Student: The target is a bacterial methylated-DNA--protein-cysteine methyltransferase, a DNA repair enzyme.

Its sequence: MLTLFMDKLATPLGDLLLVADEQGNLRSVEWLEFKERMDRLLGLHYGRQGVELREARDPHGLTRALADYFDGNLGIIDTLPTATGGTEFQRQVWAALRTIPCGETLSYGALAQRLGRPGASRAVGAANGANPISIVVPCHRVIGSAGVLTGYAGGVTRKAWLLRHEGASLRQNQQQLNLI

The starting minibinder, 64 residues long: MTIKDIVFEQMKDKLESALEGDEPYSKEEIEVAYEAATYRYENGFVDKERFNILIALIRKLEAK

Predicted starting complex, target first:
């Protein structure tokens, strides 16, 4: 049985859900409008052992930490502990995402090369899209390949906002930010 | 429709769409697909029948 604590944070981009375990590890961060996706992923990764989900206010200080990120304390998300399920490949991709510095981006191909899997750009994109912990595992910092930024209304808008918030200064990113 | 049904149908639809596409899967992408199907089976999200359906689709992609 895994006991999890859920809170909600209002942000400039809409309401954000966060889920933490008893040890203070983030297990999920997801936009409220995609709560069904969050429920499916929690069920997939932890449902066999059983999940008890409880509402809580600011579990382990994590809600405040995320609020501080949106208020301009950009480095705070690098300090937040995470625990994930997933395949070995997914966990490798998600760990590699956390090595991308704030204000920087990588292409999916560059991330695949960093992982030692240069033929896996499409699979890297799929793993990036399956990220259970938005923002803290910074899937928004991977850009470039056609088709990976598609699929969710508002996904490109939020990605552009987060990159602008983090000070990403690439010419191509600047054009995407201006379209918002 | 249950969560297990949705998880199965999403992976099945993704694999079927890949079969209709022109770009082949790399060796690494095939390995990742097998791993993903196995993960769902081991976590009780697909039964043996559904697992075999997913494996058959991946084998078709591998042969393509």
């Amino acid at each position: 049985m895994l006991t999890l604590f859920m809170d909600k944070l209002a942000t400039p981009l809409g309401d954000l859900l966060l889920v933490a375990d008893e040890q203070g590890n983030l297990r999920s961060v997801e936009w409220l409008e995609f709560k069904e996706r969050m429920d499916r992923l929690l069920g997939l990764h932890y449902g066999r052992q059983g999940v008890e989900l409880r509402e809580a206010r600011d579990p382990h200080g994590l809600t405040r930490a995320l609020a501080d990120y949106f208020d301009g304390n950009l480095g705070i998300i690098d300090t937040l502990p995470t625990a994930t399920g997933g395949t070995e490949f997914q966990r490798q991709v998600w760990a590699a995402l956390r090595t991308i510095p704030c204000g920087e981006t990588l292409s999916y191909g560059a991330l695949a090369q960093r992982l030692g899997r240069p033929g896996a750009s499409r699979a890297v994109g799929a793993a990036n899209g399956a990220n259970p912990i938005s923002i803290v595992v910074p899937c928004h910092r991977v850009i470039g390949s056609a088709g990976v930024l598609t699929g969710y209304a508002g996904g490109v808008t939020r990605k552009a906002w987060l990159l602008r918030h983090e000070g990403a200064s690439l010419r191509q990113n600047q054009q995407q930010l201006n379209l918002i | 429709m249950t969560i297990k049904d949705i998880v199965f149908e999403q992976m099945k639809d993704k694999l079927e769409s890949a079969l209709e596409g022109d770009e082949p899967y790399s060796k690494e992408e095939i390995e990742v697909a097998y791993e993903a199907a196995t993960y769902r089976y081991e976590n009780g999200f697909v039964d043996k029948e559904r697992f075999n359906i997913l494996i058959a689709l991946i084998r078709k992609l591998e042969a393509k």

Where do they meet?

Tutor: The site spans target Arg40 to Arg48, Gly85 to Gln90, and Gly119 to Ala126, met mainly by the binder's second helix. All structures and binding verdicts here are computed, with no experiment behind them. Each step edits the parent, the best design so far.

Student: Binder Gly44, in a loop, grazes target Arg48. Is G44S a gain, a loss or neutral?

Tutor: A large predicted loss, with no reliable pose. The loop may need a backbone shape that glycine adopts more easily than serine.

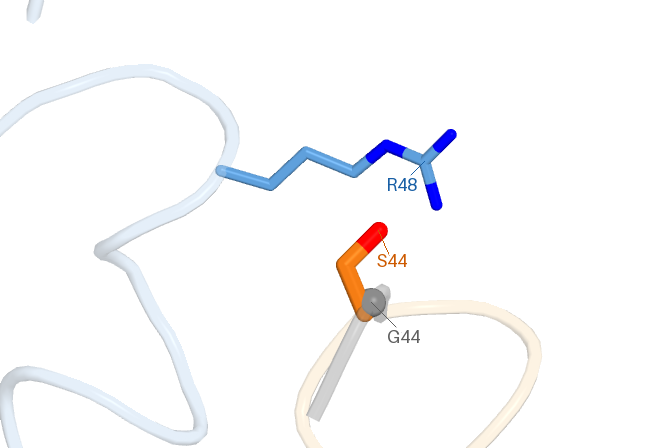
G44S overlaid on the parent's pose near target Arg48, with the old side chain gray, the new orange and target residues blue. Only one of the repeated predictions is pictured each time, with dashes for its possible hydrogen bonds; the text goes by what most predictions agree on, which may be fewer bonds.

Student: Binder Asn43, in helix 2, brushes target Leu44, His45 and Arg48. Does binding drop with N43K?

Tutor: No, it is predicted to climb, and this becomes the parent. Lysine brushes the same residues, so these contacts leave the gain unexplained.

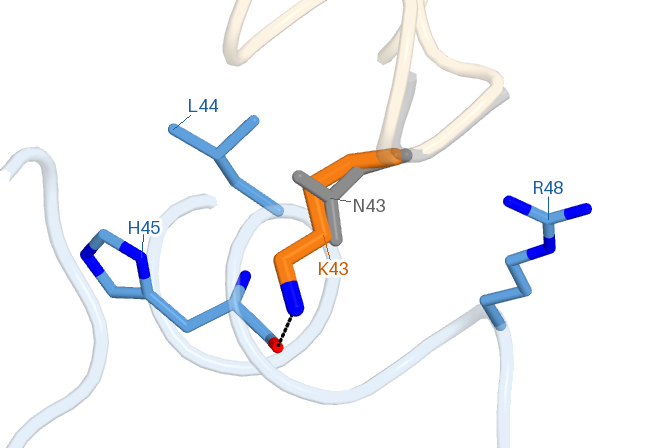
N43K beside target Leu44, His45 and Arg48.

Student: In helix 2, binder Tyr39 rests against target Leu44, His45, Gly86 and Thr87, hydrogen bonding to His45 and the Gly86 backbone. Is Y39N tighter, looser or the same?

Tutor: Far looser by prediction, without a convincing pose. Asparagine is probably too short to bridge those two target segments.

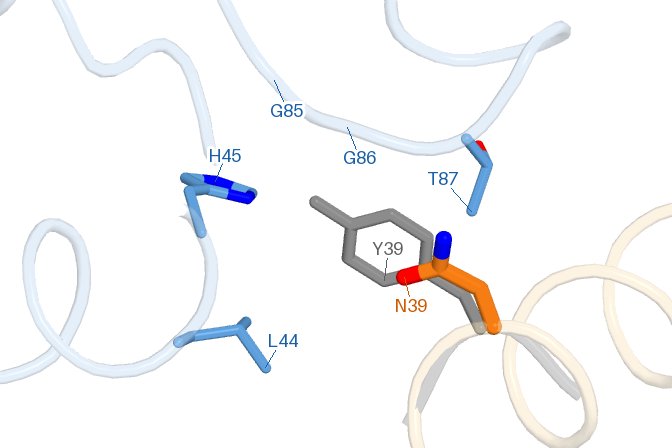
Y39N on the parent's pose, with target Leu44, His45, Gly86 and Thr87.

Student: In the same helix, binder Ala36 skims target Thr87, and binder Arg40 skims target Leu44. How would you label A36L+R40Y?

Tutor: A predicted gain, and both edits carry forward. Leu36 lightly touches target Thr87 and Gln90, and Tyr40 packs against target Leu44, though binder Glu35 loses its hydrogen bond to the target's Glu88 backbone. A ring covering leucine plausibly helps, but neither edit is tested alone.

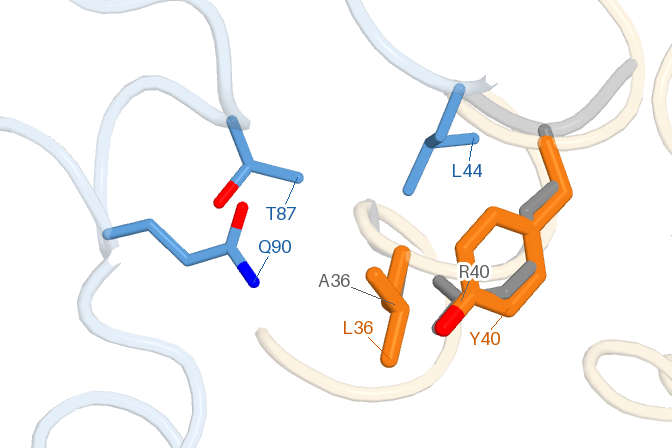
A36L+R40Y with target Leu44, Thr87 and Gln90.

Student: Binder Tyr40 now covers target Leu44, and binder Lys43 hydrogen bonds to the target's His45 backbone. Does binding fall with Y40R+K43N?

Tutor: Yes, predicted binding falls sharply. The restored residues make only glancing contacts, although binder Glu35 regains its bond to target Glu88. This suggests that Tyr40, Lys43 or both matter, and that Leu36 cannot compensate.

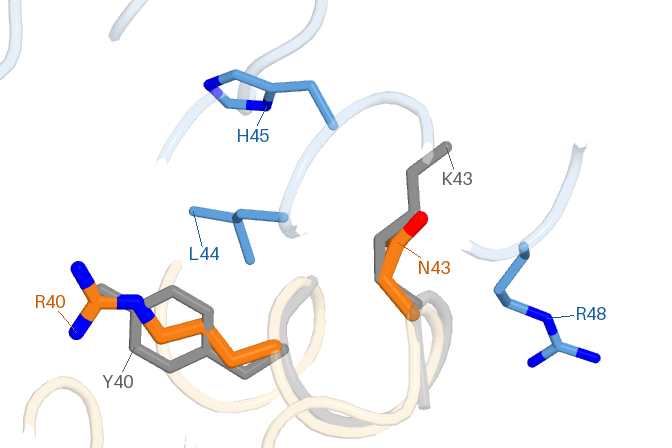
Y40R+K43N with target Leu44, His45 and Arg48.

Student: Binder Glu29, in helix 2, lies against target Arg122, forming a salt bridge and a hydrogen bond to its backbone. Your verdict on E29F?

Tutor: Much looser in the model, with no dependable placement. Phenylalanine can form neither polar link, which likely explains it.

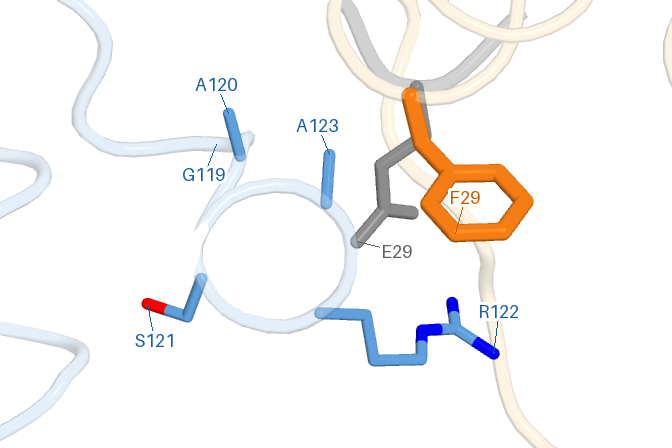
E29F on the parent's pose, with target Gly119 through Ala123.

Student: Binder Glu29 holds target Arg122, while binder Tyr39 bridges target His45 and Gly86. Is E29D+Y39E a gain, a loss or neutral?

Tutor: A large computed loss, and the pose shifts. Asp29 keeps the salt bridge and bonds to the backbones of target Arg122 and Ala123. Glu39 meets target Thr87 and the Glu88 backbone but abandons tyrosine's other partners, while helix 1 slides from target Arg40 toward Gly43 and Leu44. Losing the ring is a plausible cause, though the edits' effects cannot be separated.

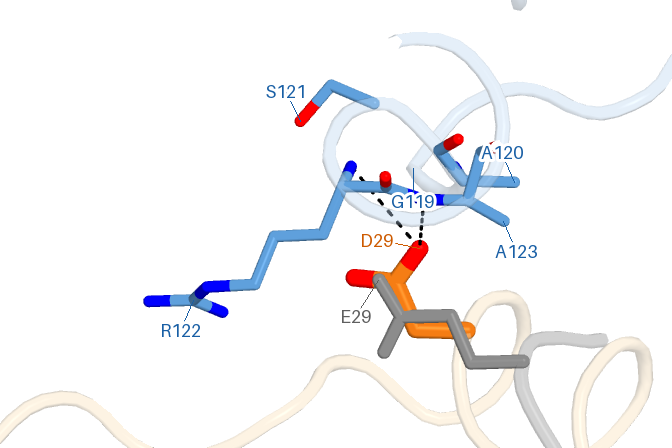
E29D with target Gly119 through Ala123.

Student: Binder Glu42, in helix 2, hydrogen bonds through its backbone to target Arg48. Does E42K weaken binding?

Tutor: No, predicted binding holds about steady, and the parent stays. Lys42 has no lasting target contact, so that bond seems dispensable.

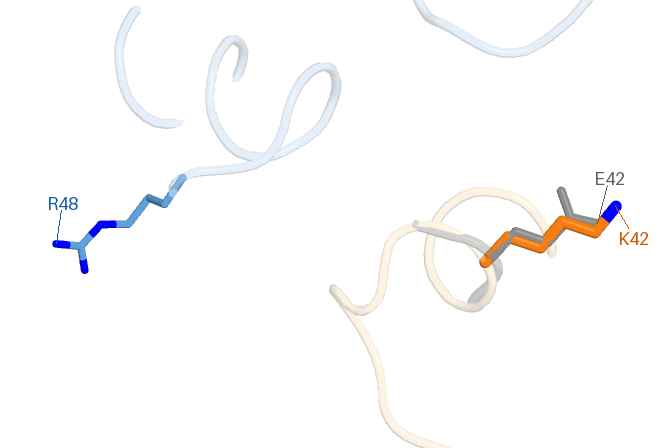
E42K near target Arg48.

Student: Binder Glu35, midway along helix 2, sits against target Thr87 and bonds to the Phe89 backbone. Is E35L tighter, looser or the same?

Tutor: Far looser, the prediction says, with no trustworthy pose. This patch probably wants a hydrogen bond acceptor, which leucine's side chain lacks.

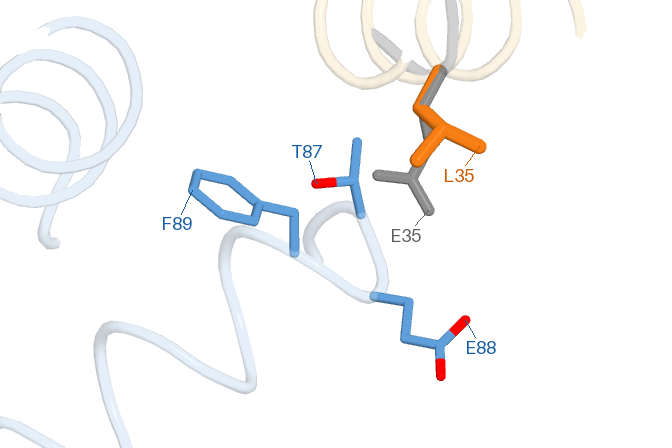
E35L on the parent's pose, with target Thr87, Glu88 and Phe89.

Student: Binder Glu28, early in helix 2, leans on target Gly119, and Glu35 has those same contacts. What label fits E28Y+E35R?

Tutor: A large predicted loss, with the placement uncertain. Arginine cannot replace glutamate as an acceptor, which may be the trouble, but Tyr28 could contribute too.

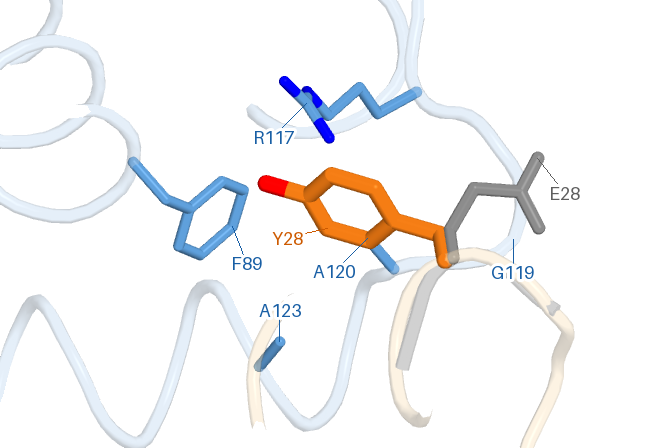
E28Y on the parent's pose, with target Phe89, Arg117, Gly119, Ala120 and Ala123.

Student: Binder Val32, in helix 2, nestles against target Phe89 and Ala123. Does binding drop with V32F?

Tutor: Yes, it drops in the model. Phe32 keeps both partners and reaches target Arg117, while binder Glu35 switches its bond from target Phe89 to Glu88. The ring may be too bulky for this nonpolar spot.

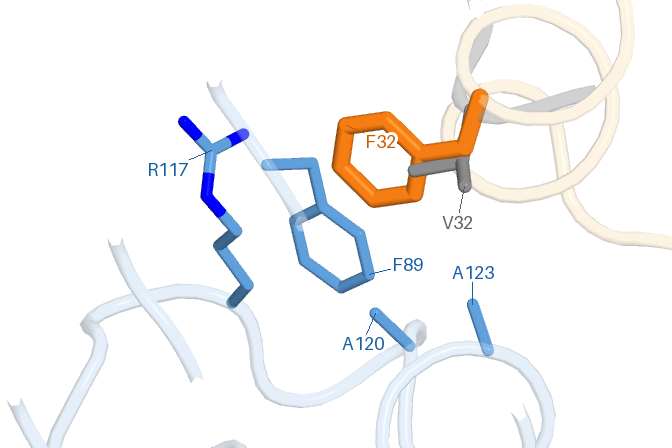
V32F with target Phe89, Arg117, Ala120 and Ala123.

Student: Binder Ile3, in helix 1, rests on target Arg40. What is the verdict on I3P?

Tutor: Tighter by prediction, making this the parent. Pro3 still rests on target Arg40, binder Glu35 bonds to the target's Glu88 backbone, and binder Lys43 settles against target Leu44. Proline often suits the start of a helix and may subtly improve its seating.

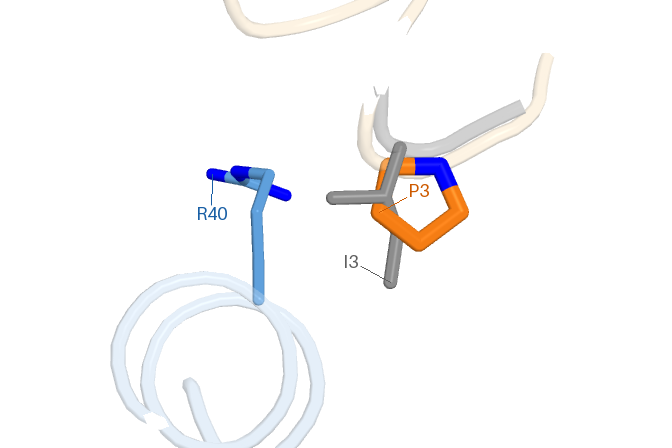
I3P beside target Arg40.

Student: Binder Val32 contacts target Phe89 and Ala123, and binder Glu35 contacts target Thr87 and Glu88. Is V32T+E35D a gain, a loss or neutral?

Tutor: A large predicted loss. Neither new residue keeps a stable target contact. Added polarity at 32, shorter reach at 35, or both could be responsible.

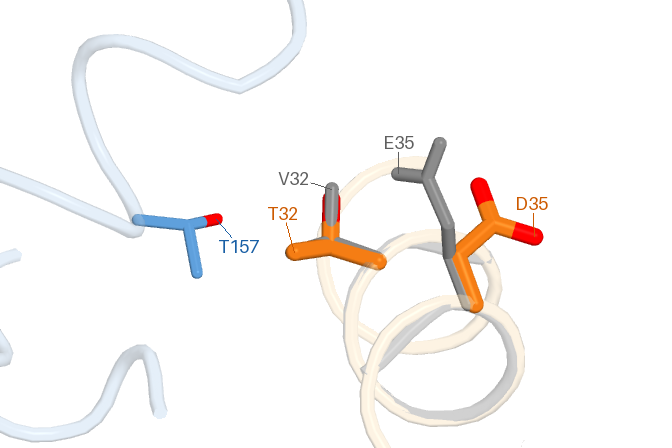
V32T+E35D, with the parent laid onto the new pose near target Thr157.

Student: Binder Glu23, in a loop, just reaches target Arg122. Does binding decline with E23Y?

Tutor: Yes, predicted binding declines. Tyr23 lies against Arg122 and bonds to it through its own backbone, but binder Lys43 stops packing against target Leu44. That change, or removing a negative charge near arginine, may outweigh the added contact.

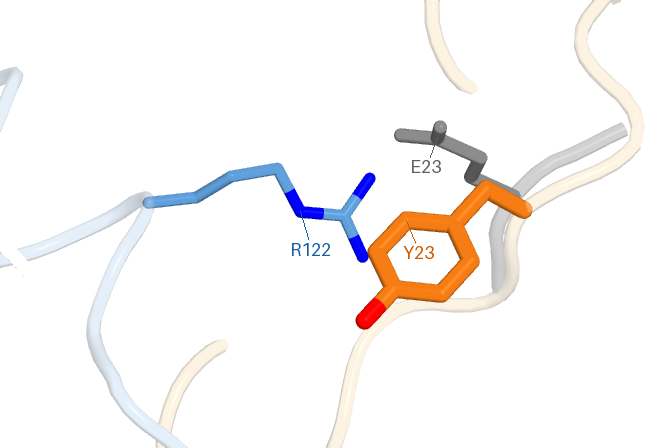
E23Y beside target Arg122.

Student: Binder Glu35 bonds to target Glu88, and binder Tyr39 to target His45 and Gly86. Is E35D+Y39Q tighter, looser or the same?

Tutor: Much looser as modelled, with no credible pose. Both side chains shorten and probably miss their partners, though neither can be blamed alone.

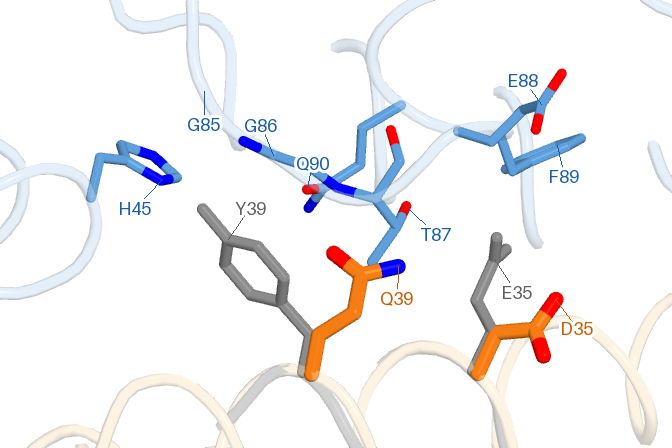
E35D+Y39Q on the parent's pose, with target His45 and Gly85 through Gln90.

Student: Which design comes out best overall?

Tutor: The one carrying I3P+A36L+R40Y+N43K. Its predicted binding is far better than the start's, and its interface is modelled with confidence.

Its sequence: MTPKDIVFEQMKDKLESALEGDEPYSKEEIEVAYELATYYYEKGFVDKERFNILIALIRKLEAK

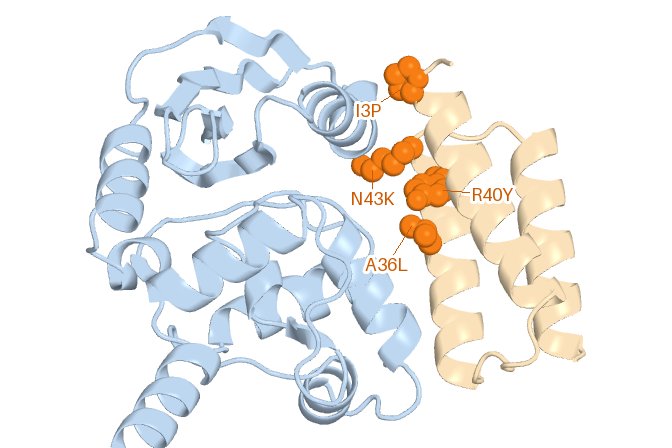
The final complex, with the target pale blue, the binder pale orange and side chains that differ from the start as orange spheres.

Student: So what does this target want from a binder?

Tutor: The predictions favor a helix 2 with an acid at 29 for target Arg122, a compact nonpolar residue at 32 for target Phe89 and Ala123, glutamate at 35 for the target backbone around Glu88, and tyrosine at 39 to bridge target His45 and Gly86.

Around that core, they favor binder Pro3 against target Arg40, binder Lys43 beside target Leu44 and His45, and binder Leu36 with Tyr40, whose ring covers target Leu44. Binder position 42 appears tolerant.

They disfavor replacing binder Gly44 with serine, trading Tyr39 for a smaller polar residue, removing the acids at 29 or 35, and putting aromatic rings at 23 or 32, even when those rings touch more of the target.